# Designing a minibinder against an Undibacterium monooxygenase

The target was an antibiotic biosynthesis monooxygenase from Undibacterium. Its binding site lay mainly on two helical stretches and their adjoining loops.

Target sequence: MPITKIMFVRAKSGYEETLGSLLLTLVQPSRLESACLGYDLHRATEDPALWFIYQNWNSEEAFNAYMKKAVVRACLRDARHMVEASMNLHPFKMVSQPASSYIDNDHALAA

Starting 65-residue minibinder: DKTKVEKVIEILDKILSILLKMGAYALKNGADPKIIEILQKAIHITAKTLDFIEENHEILDKITD

Computed backbone of the complex, before any changes:
């Protein structure tokens, strides 16, 4: 069952750009995972310290398996020292039909 | 006292952390796409090697006495 994961991360003062650059290193490795349906890094337009990751995975199990990978652990460990509070991960279940950008128009992520 | 396998894990983890910092620096500064590709390949290989060793920790400990 596909699952959505929402992660909000606030950078400590002075780490706004550095945190973003570090989180950006995860985007391609995550998108290369066959179970990853989407992985997008966003920055709040009114708050340069606030970063947001929108993720879609084939299953909760696939997400949990990926979160145990060395690249994720190393990245989040380094990011932990740059964040003002603990990272906030929130699971969601898609209740609407999938958007065309994830299923109909970007089939490579589903494959 | 750390085993040989534990020492290897520690070294690879340190290398991976350094490579991630280099990748972040390269991305932040708009480095040549070839440099970014090399760093991403190095990150990938190092991370996969580390995952393999951690997943097979017990067996590898028995072999390395």
């Amino acid at each position: 069952m596909p699952i959505t994961k929402i992660m909000f991360v606030r950078a400590k003062s002075g780490y706004e750009e550095t945190l973003g650059s570090l989180l950006l290193t995860l985007v391609q490795p995550s998108r290369l995972e066959s179970a990853c349906l989407g992985y997008d890094l966003h920055r709040a337009t009114e708050d340069p310290a606030l970063w947001f990751i929108y993720q879609n995975w084939n299953s909760e199990e696939a997400f949990n398996a990926y979160m145990k990978k060395a690249v994720v652990r190393a990245c989040l460990r380094d990011a932990r020292h740059m964040v003002e509070a603990s990272m906030n991960l929130h699971p969601f279940k898609m209740v609407s039909q999938p958007a065309s950008s994830y299923i109909d128009n970007d089939h490579a992520l589903a494959a | 006292d750390k085993t040989k396998v534990e020492k290897v894990i520690e070294i690879l983890d340190k290398i991976l952390s350094i490579l991630l910092k280099m990748g972040a620096y390269a991305l932040k500064n708009g480095a040549d796409p070839k440099i970014i590709e090399i760093l991403q390949k190095a990150i990938h290989i190092t991370a996969k090697t580390l995952d393999f060793i951690e997943e097979n920790h017990e067996i590898l400990d028995k072999i390395t006495d």

One side of the site ran from target E17 to E33, the other from K69 to D78. Two binder helices covered it with a mix of nonpolar packing, hydrogen bonds and salt bridges. All structures and binding changes described here were computed, not measured.

## L27->Y

Binder L27, in helix 1, rested against target L24 and T25. Replacing it with tyrosine was predicted to stabilize the complex, and this became the working design.

Y27 kept both contacts and also reached target S21. Nearby, binder K28 gained hydrogen bonds to target T18 and S21. In helix 2, H44 met target L32, while binder Q40 lost its hydrogen bond to target Q28. The larger ring probably covered the target helix more fully.

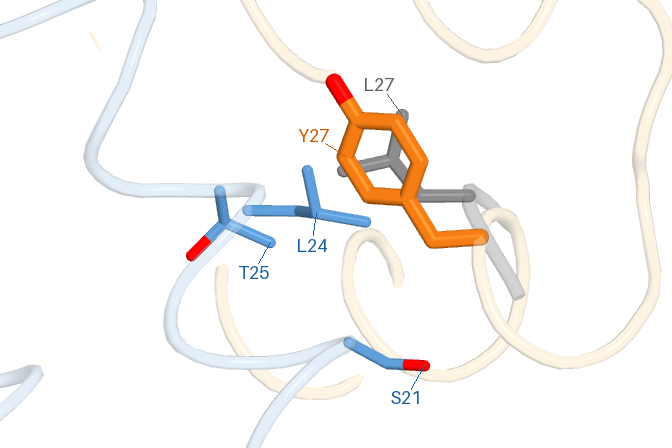
L27->Y beside target S21, L24 and T25, with the old side chain gray, the new one orange and target residues blue. Throughout, dashed lines are the polar contacts of just the one model drawn; the text follows the consensus of the predictions, so the two can differ.

## E55->M

Binder E55, in helix 2, formed a salt bridge with target K69. Methionine here left predicted stability about the same and was not kept. M55 had no lasting target contact, suggesting that the bridge contributed little, as is common for charge pairs exposed to water.

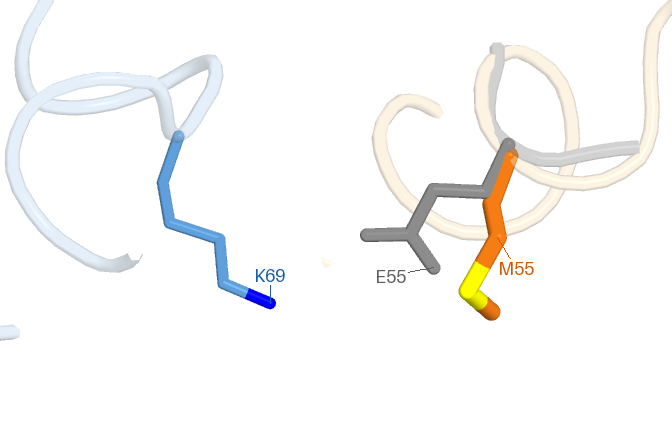
E55->M with target K69.

## K28->F

In helix 1, binder K28 hydrogen-bonded to target T18 and, through its backbone, to S21. Phenylalanine was predicted neither to stabilize nor to destabilize the complex, so lysine stayed. F28 retained the backbone bond but exchanged the T18 bond for packing against target E17, perhaps an even trade.

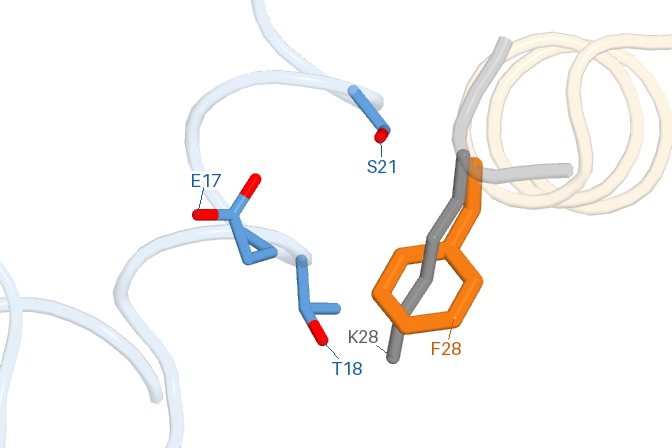
K28->F near target E17, T18 and S21.

## H44->L

Binder H44, in helix 2, lay against target L32. The mutation to leucine was predicted to stabilize the complex, and it joined Y27 in the working design.

L44 touched target P29 instead. Binder Q40 gained packing against target Q28, and binder S17 switched its hydrogen bond from target R77 to D78. Leucine plausibly suited the nonpolar proline ring, and it is less costly to remove from water than histidine.

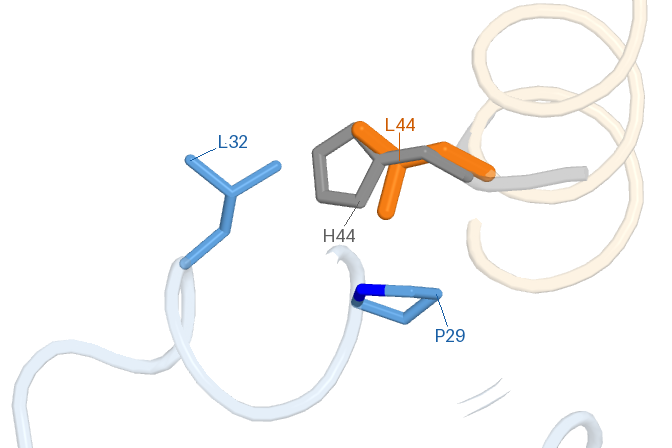
H44->L with target P29 and L32.

## L50->M

Binder L50, in helix 2, contacted target A70. With methionine there, predicted stability held level, and leucine was retained. M50 met the same alanine, whose small surface apparently suited either side chain.

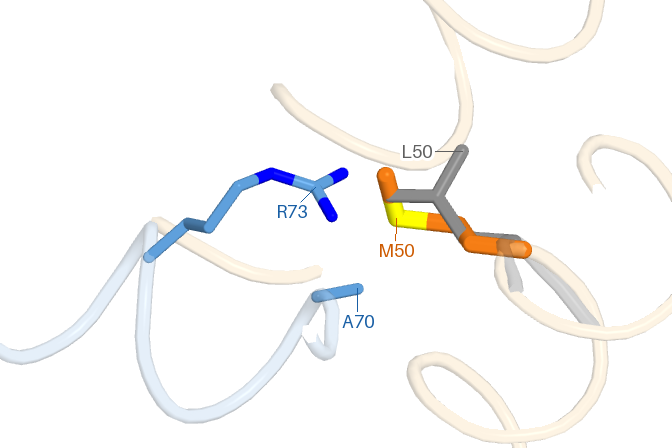
L50->M near target A70 and R73.

## K28->R

This design put arginine in place of binder K28, the hydrogen-bond partner of target T18 and S21. The complex was predicted to be about as stable, and the mutation was set aside. R28 preserved both bonds and added packing against target E17. Since lysine, phenylalanine and arginine fared alike, this side chain probably mattered little.

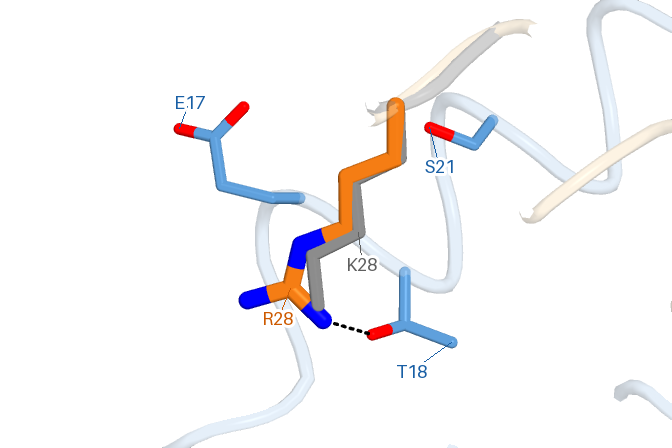
K28->R beside target E17, T18 and S21.

## G23->L

Binder G23, in helix 1, only grazed target T25. Introducing leucine had no clear effect on predicted stability, so glycine remained.

L23 packed against T25, and binder L44 reached target L32. However, binder Y27 and K28 lost their contacts with target S21, and binder Q40 lost its hydrogen bond to the target T25 backbone. The gains and losses may have cancelled.

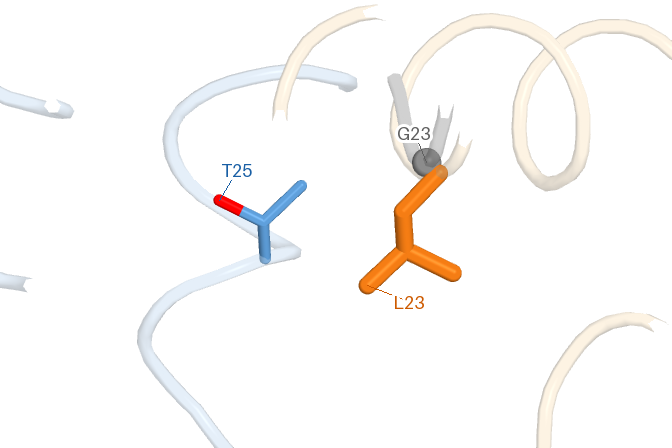
G23->L with target T25.

## E10->D

Binder E10, in helix 1, had no persistent target contact. Shortening it to aspartate was predicted to be neutral, and the working design stood. D10 also stayed off the target while carrying the same charge.

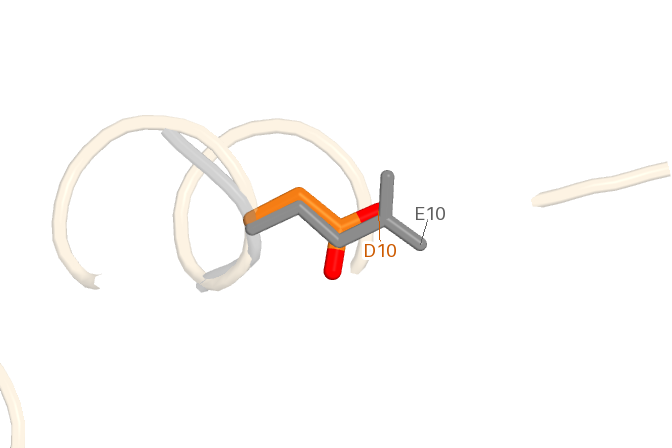
E10->D, with no target residue close enough to draw.

## A42->G

Binder A42 sat in helix 2, outside the interface. Glycine left predicted stability essentially unchanged and was not adopted. G42 found no target partner either. Glycine generally weakens helices, but no such cost was evident here.

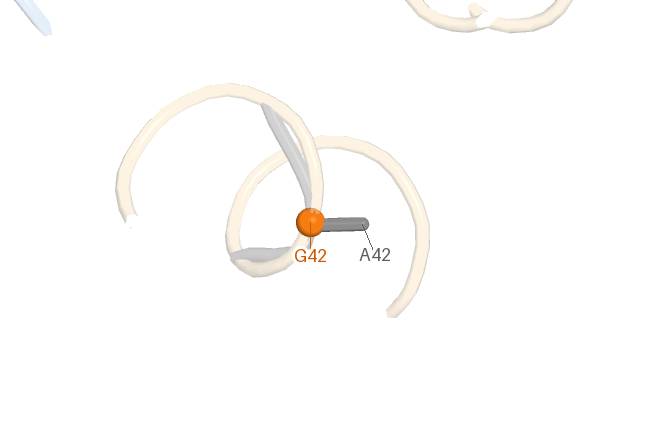
A42->G, with no target residue near enough to show.

## N29->T

Binder N29, in helix 1, also lacked a regular target partner. The threonine design was predicted to be similarly stable, and asparagine stayed. Binder T29 likewise did not engage the target, which probably explained the tolerance.

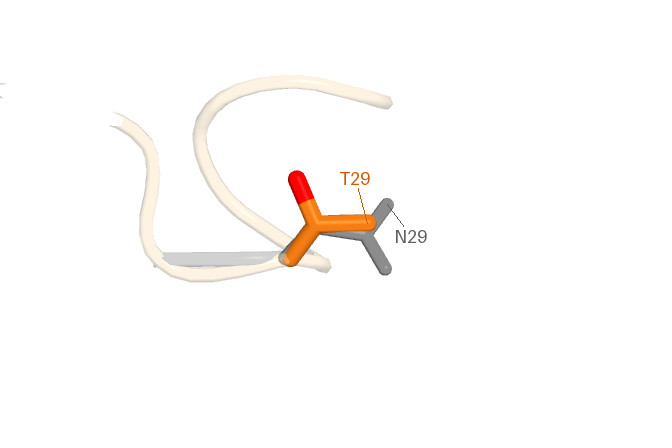
N29->T, too far from any target residue for one to be drawn.

## L44->W

Tryptophan next replaced binder L44, which rested on target P29. This was predicted to destabilize the complex, so leucine was kept.

W44 touched both P29 and L32 of the target, but binder Q40 lost its bond to the target T25 backbone, and binder S17 switched from target D78 to R77. The bulky ring may have disturbed how the helices sat. The lost Q40 bond alone seemed an insufficient explanation, since G23->L had lost it without a net penalty.

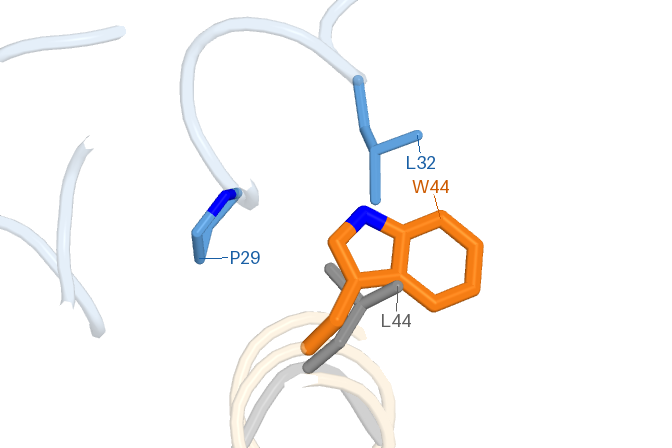
L44->W beside target P29 and L32.

## E55->D

Binder E55, paired with target K69, was shortened to aspartate. Predicted stability hardly moved, and glutamate remained. D55 no longer held the lysine, and binder L44 lost contact with target P29. As with methionine, the salt bridge appeared dispensable. The result also cautioned against crediting L44's benefit to the proline contact alone.

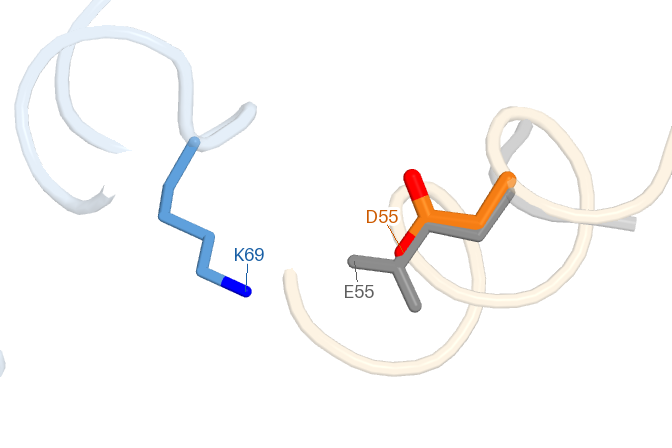
E55->D with target K69.

## K21->E

Binder K21, in helix 1, made only slight contact with target D78. Reversing its charge with glutamate was predicted to make no real difference, and the mutation was dropped. E21 lay near the similarly charged D78, while binder S17 moved its hydrogen bond from D78 to target R77. Water may have screened the repulsion.

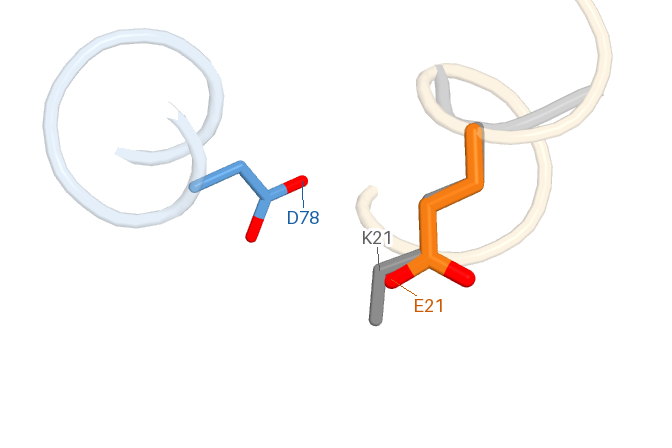
K21->E near target D78.

## Q40->S

Binder Q40, in helix 2, hydrogen-bonded to the target T25 backbone and packed against T25 and Q28. Serine in its place was predicted to destabilize the complex and was rejected. S40 merely brushed Q28. Although serine can form hydrogen bonds, it was probably too short to supply either glutamine's bond or its packing.

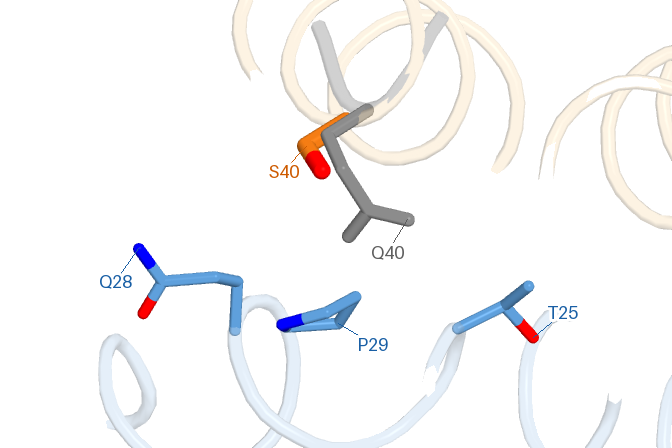
Q40->S with target T25, Q28 and P29.

## Y27->H

Histidine was substituted for binder Y27, which spanned target S21, L24 and T25. The prediction was a destabilized complex, so tyrosine stayed.

H27 kept S21 and L24 but lost T25, and binder Q40 lost its contacts with target T25 and Q28. Taken with the original leucine, this suggested that the position favored a large ring. The smaller, more polar histidine may have covered too little surface to hold the neighboring contacts in place.

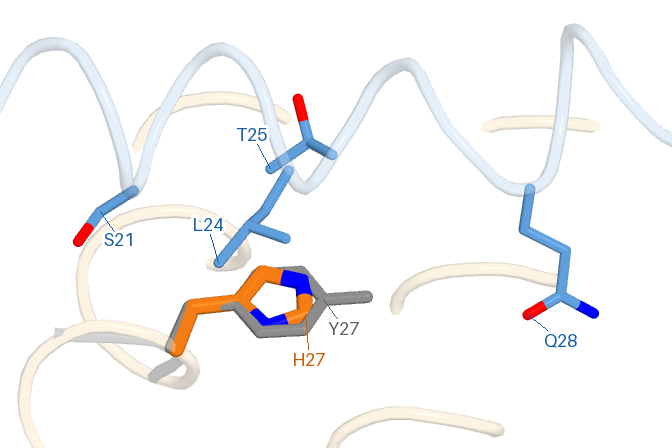
Y27->H beside target S21, L24, T25 and Q28.

## L20->I

Binder L20, in helix 1, nestled against target A74 and C75. Isoleucine gave about the same predicted stability and was not carried forward. I20 kept both contacts, while binder S17 exchanged target D78 for R77. The patch apparently accepted either shape of equally sized nonpolar side chain.

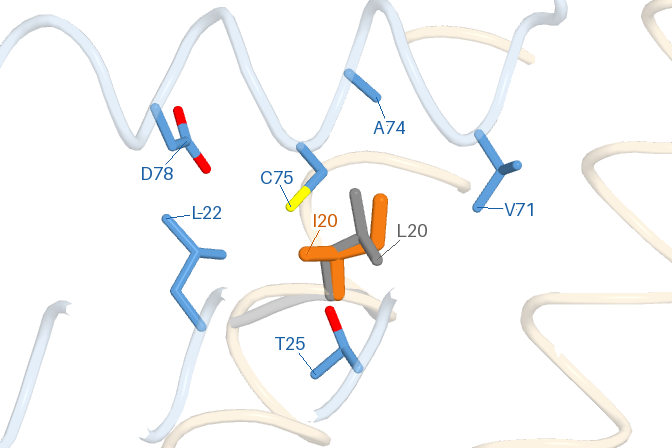
L20->I among target L22, T25, V71, A74, C75 and D78.

## The final design and the target's preferences

The best design combined L27->Y and H44->L. It was predicted to form a far more stable complex than the starting binder, with a confidently modelled interface.

Final sequence: DKTKVEKVIEILDKILSILLKMGAYAYKNGADPKIIEILQKAILITAKTLDFIEENHEILDKITD

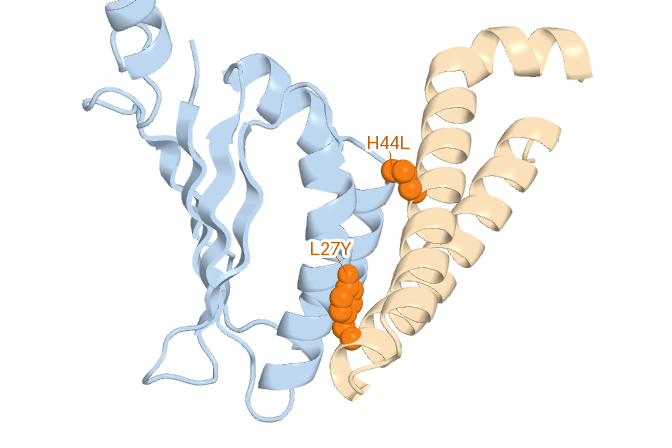
The final complex, with the target pale blue, the binder pale orange and the side chains from L27->Y and H44->L as orange spheres.

The predictions responded most to binder residues facing target S21 through L32. They favored a large aromatic ring, tyrosine, at binder position 27, a long polar glutamine at 40, and a medium-sized nonpolar leucine at 44.

On the other side of the site, binder L16, L20, A47 and L50 covered target A70, V71, A74 and C75, and similar nonpolar residues were tolerated at 20 and 50. Binder D13, K48, E54 and E55 paired with target R77, E33, R73 and K69, respectively. Of these charged positions only 55 was varied, and its bridge appeared optional.

The predictions disfavored shortening binder position 40 to serine, placing histidine at 27, or enlarging 44 to tryptophan. Overall, they favored side chains sized to fit along the target helix around T25, and did not reliably reward simply touching more residues.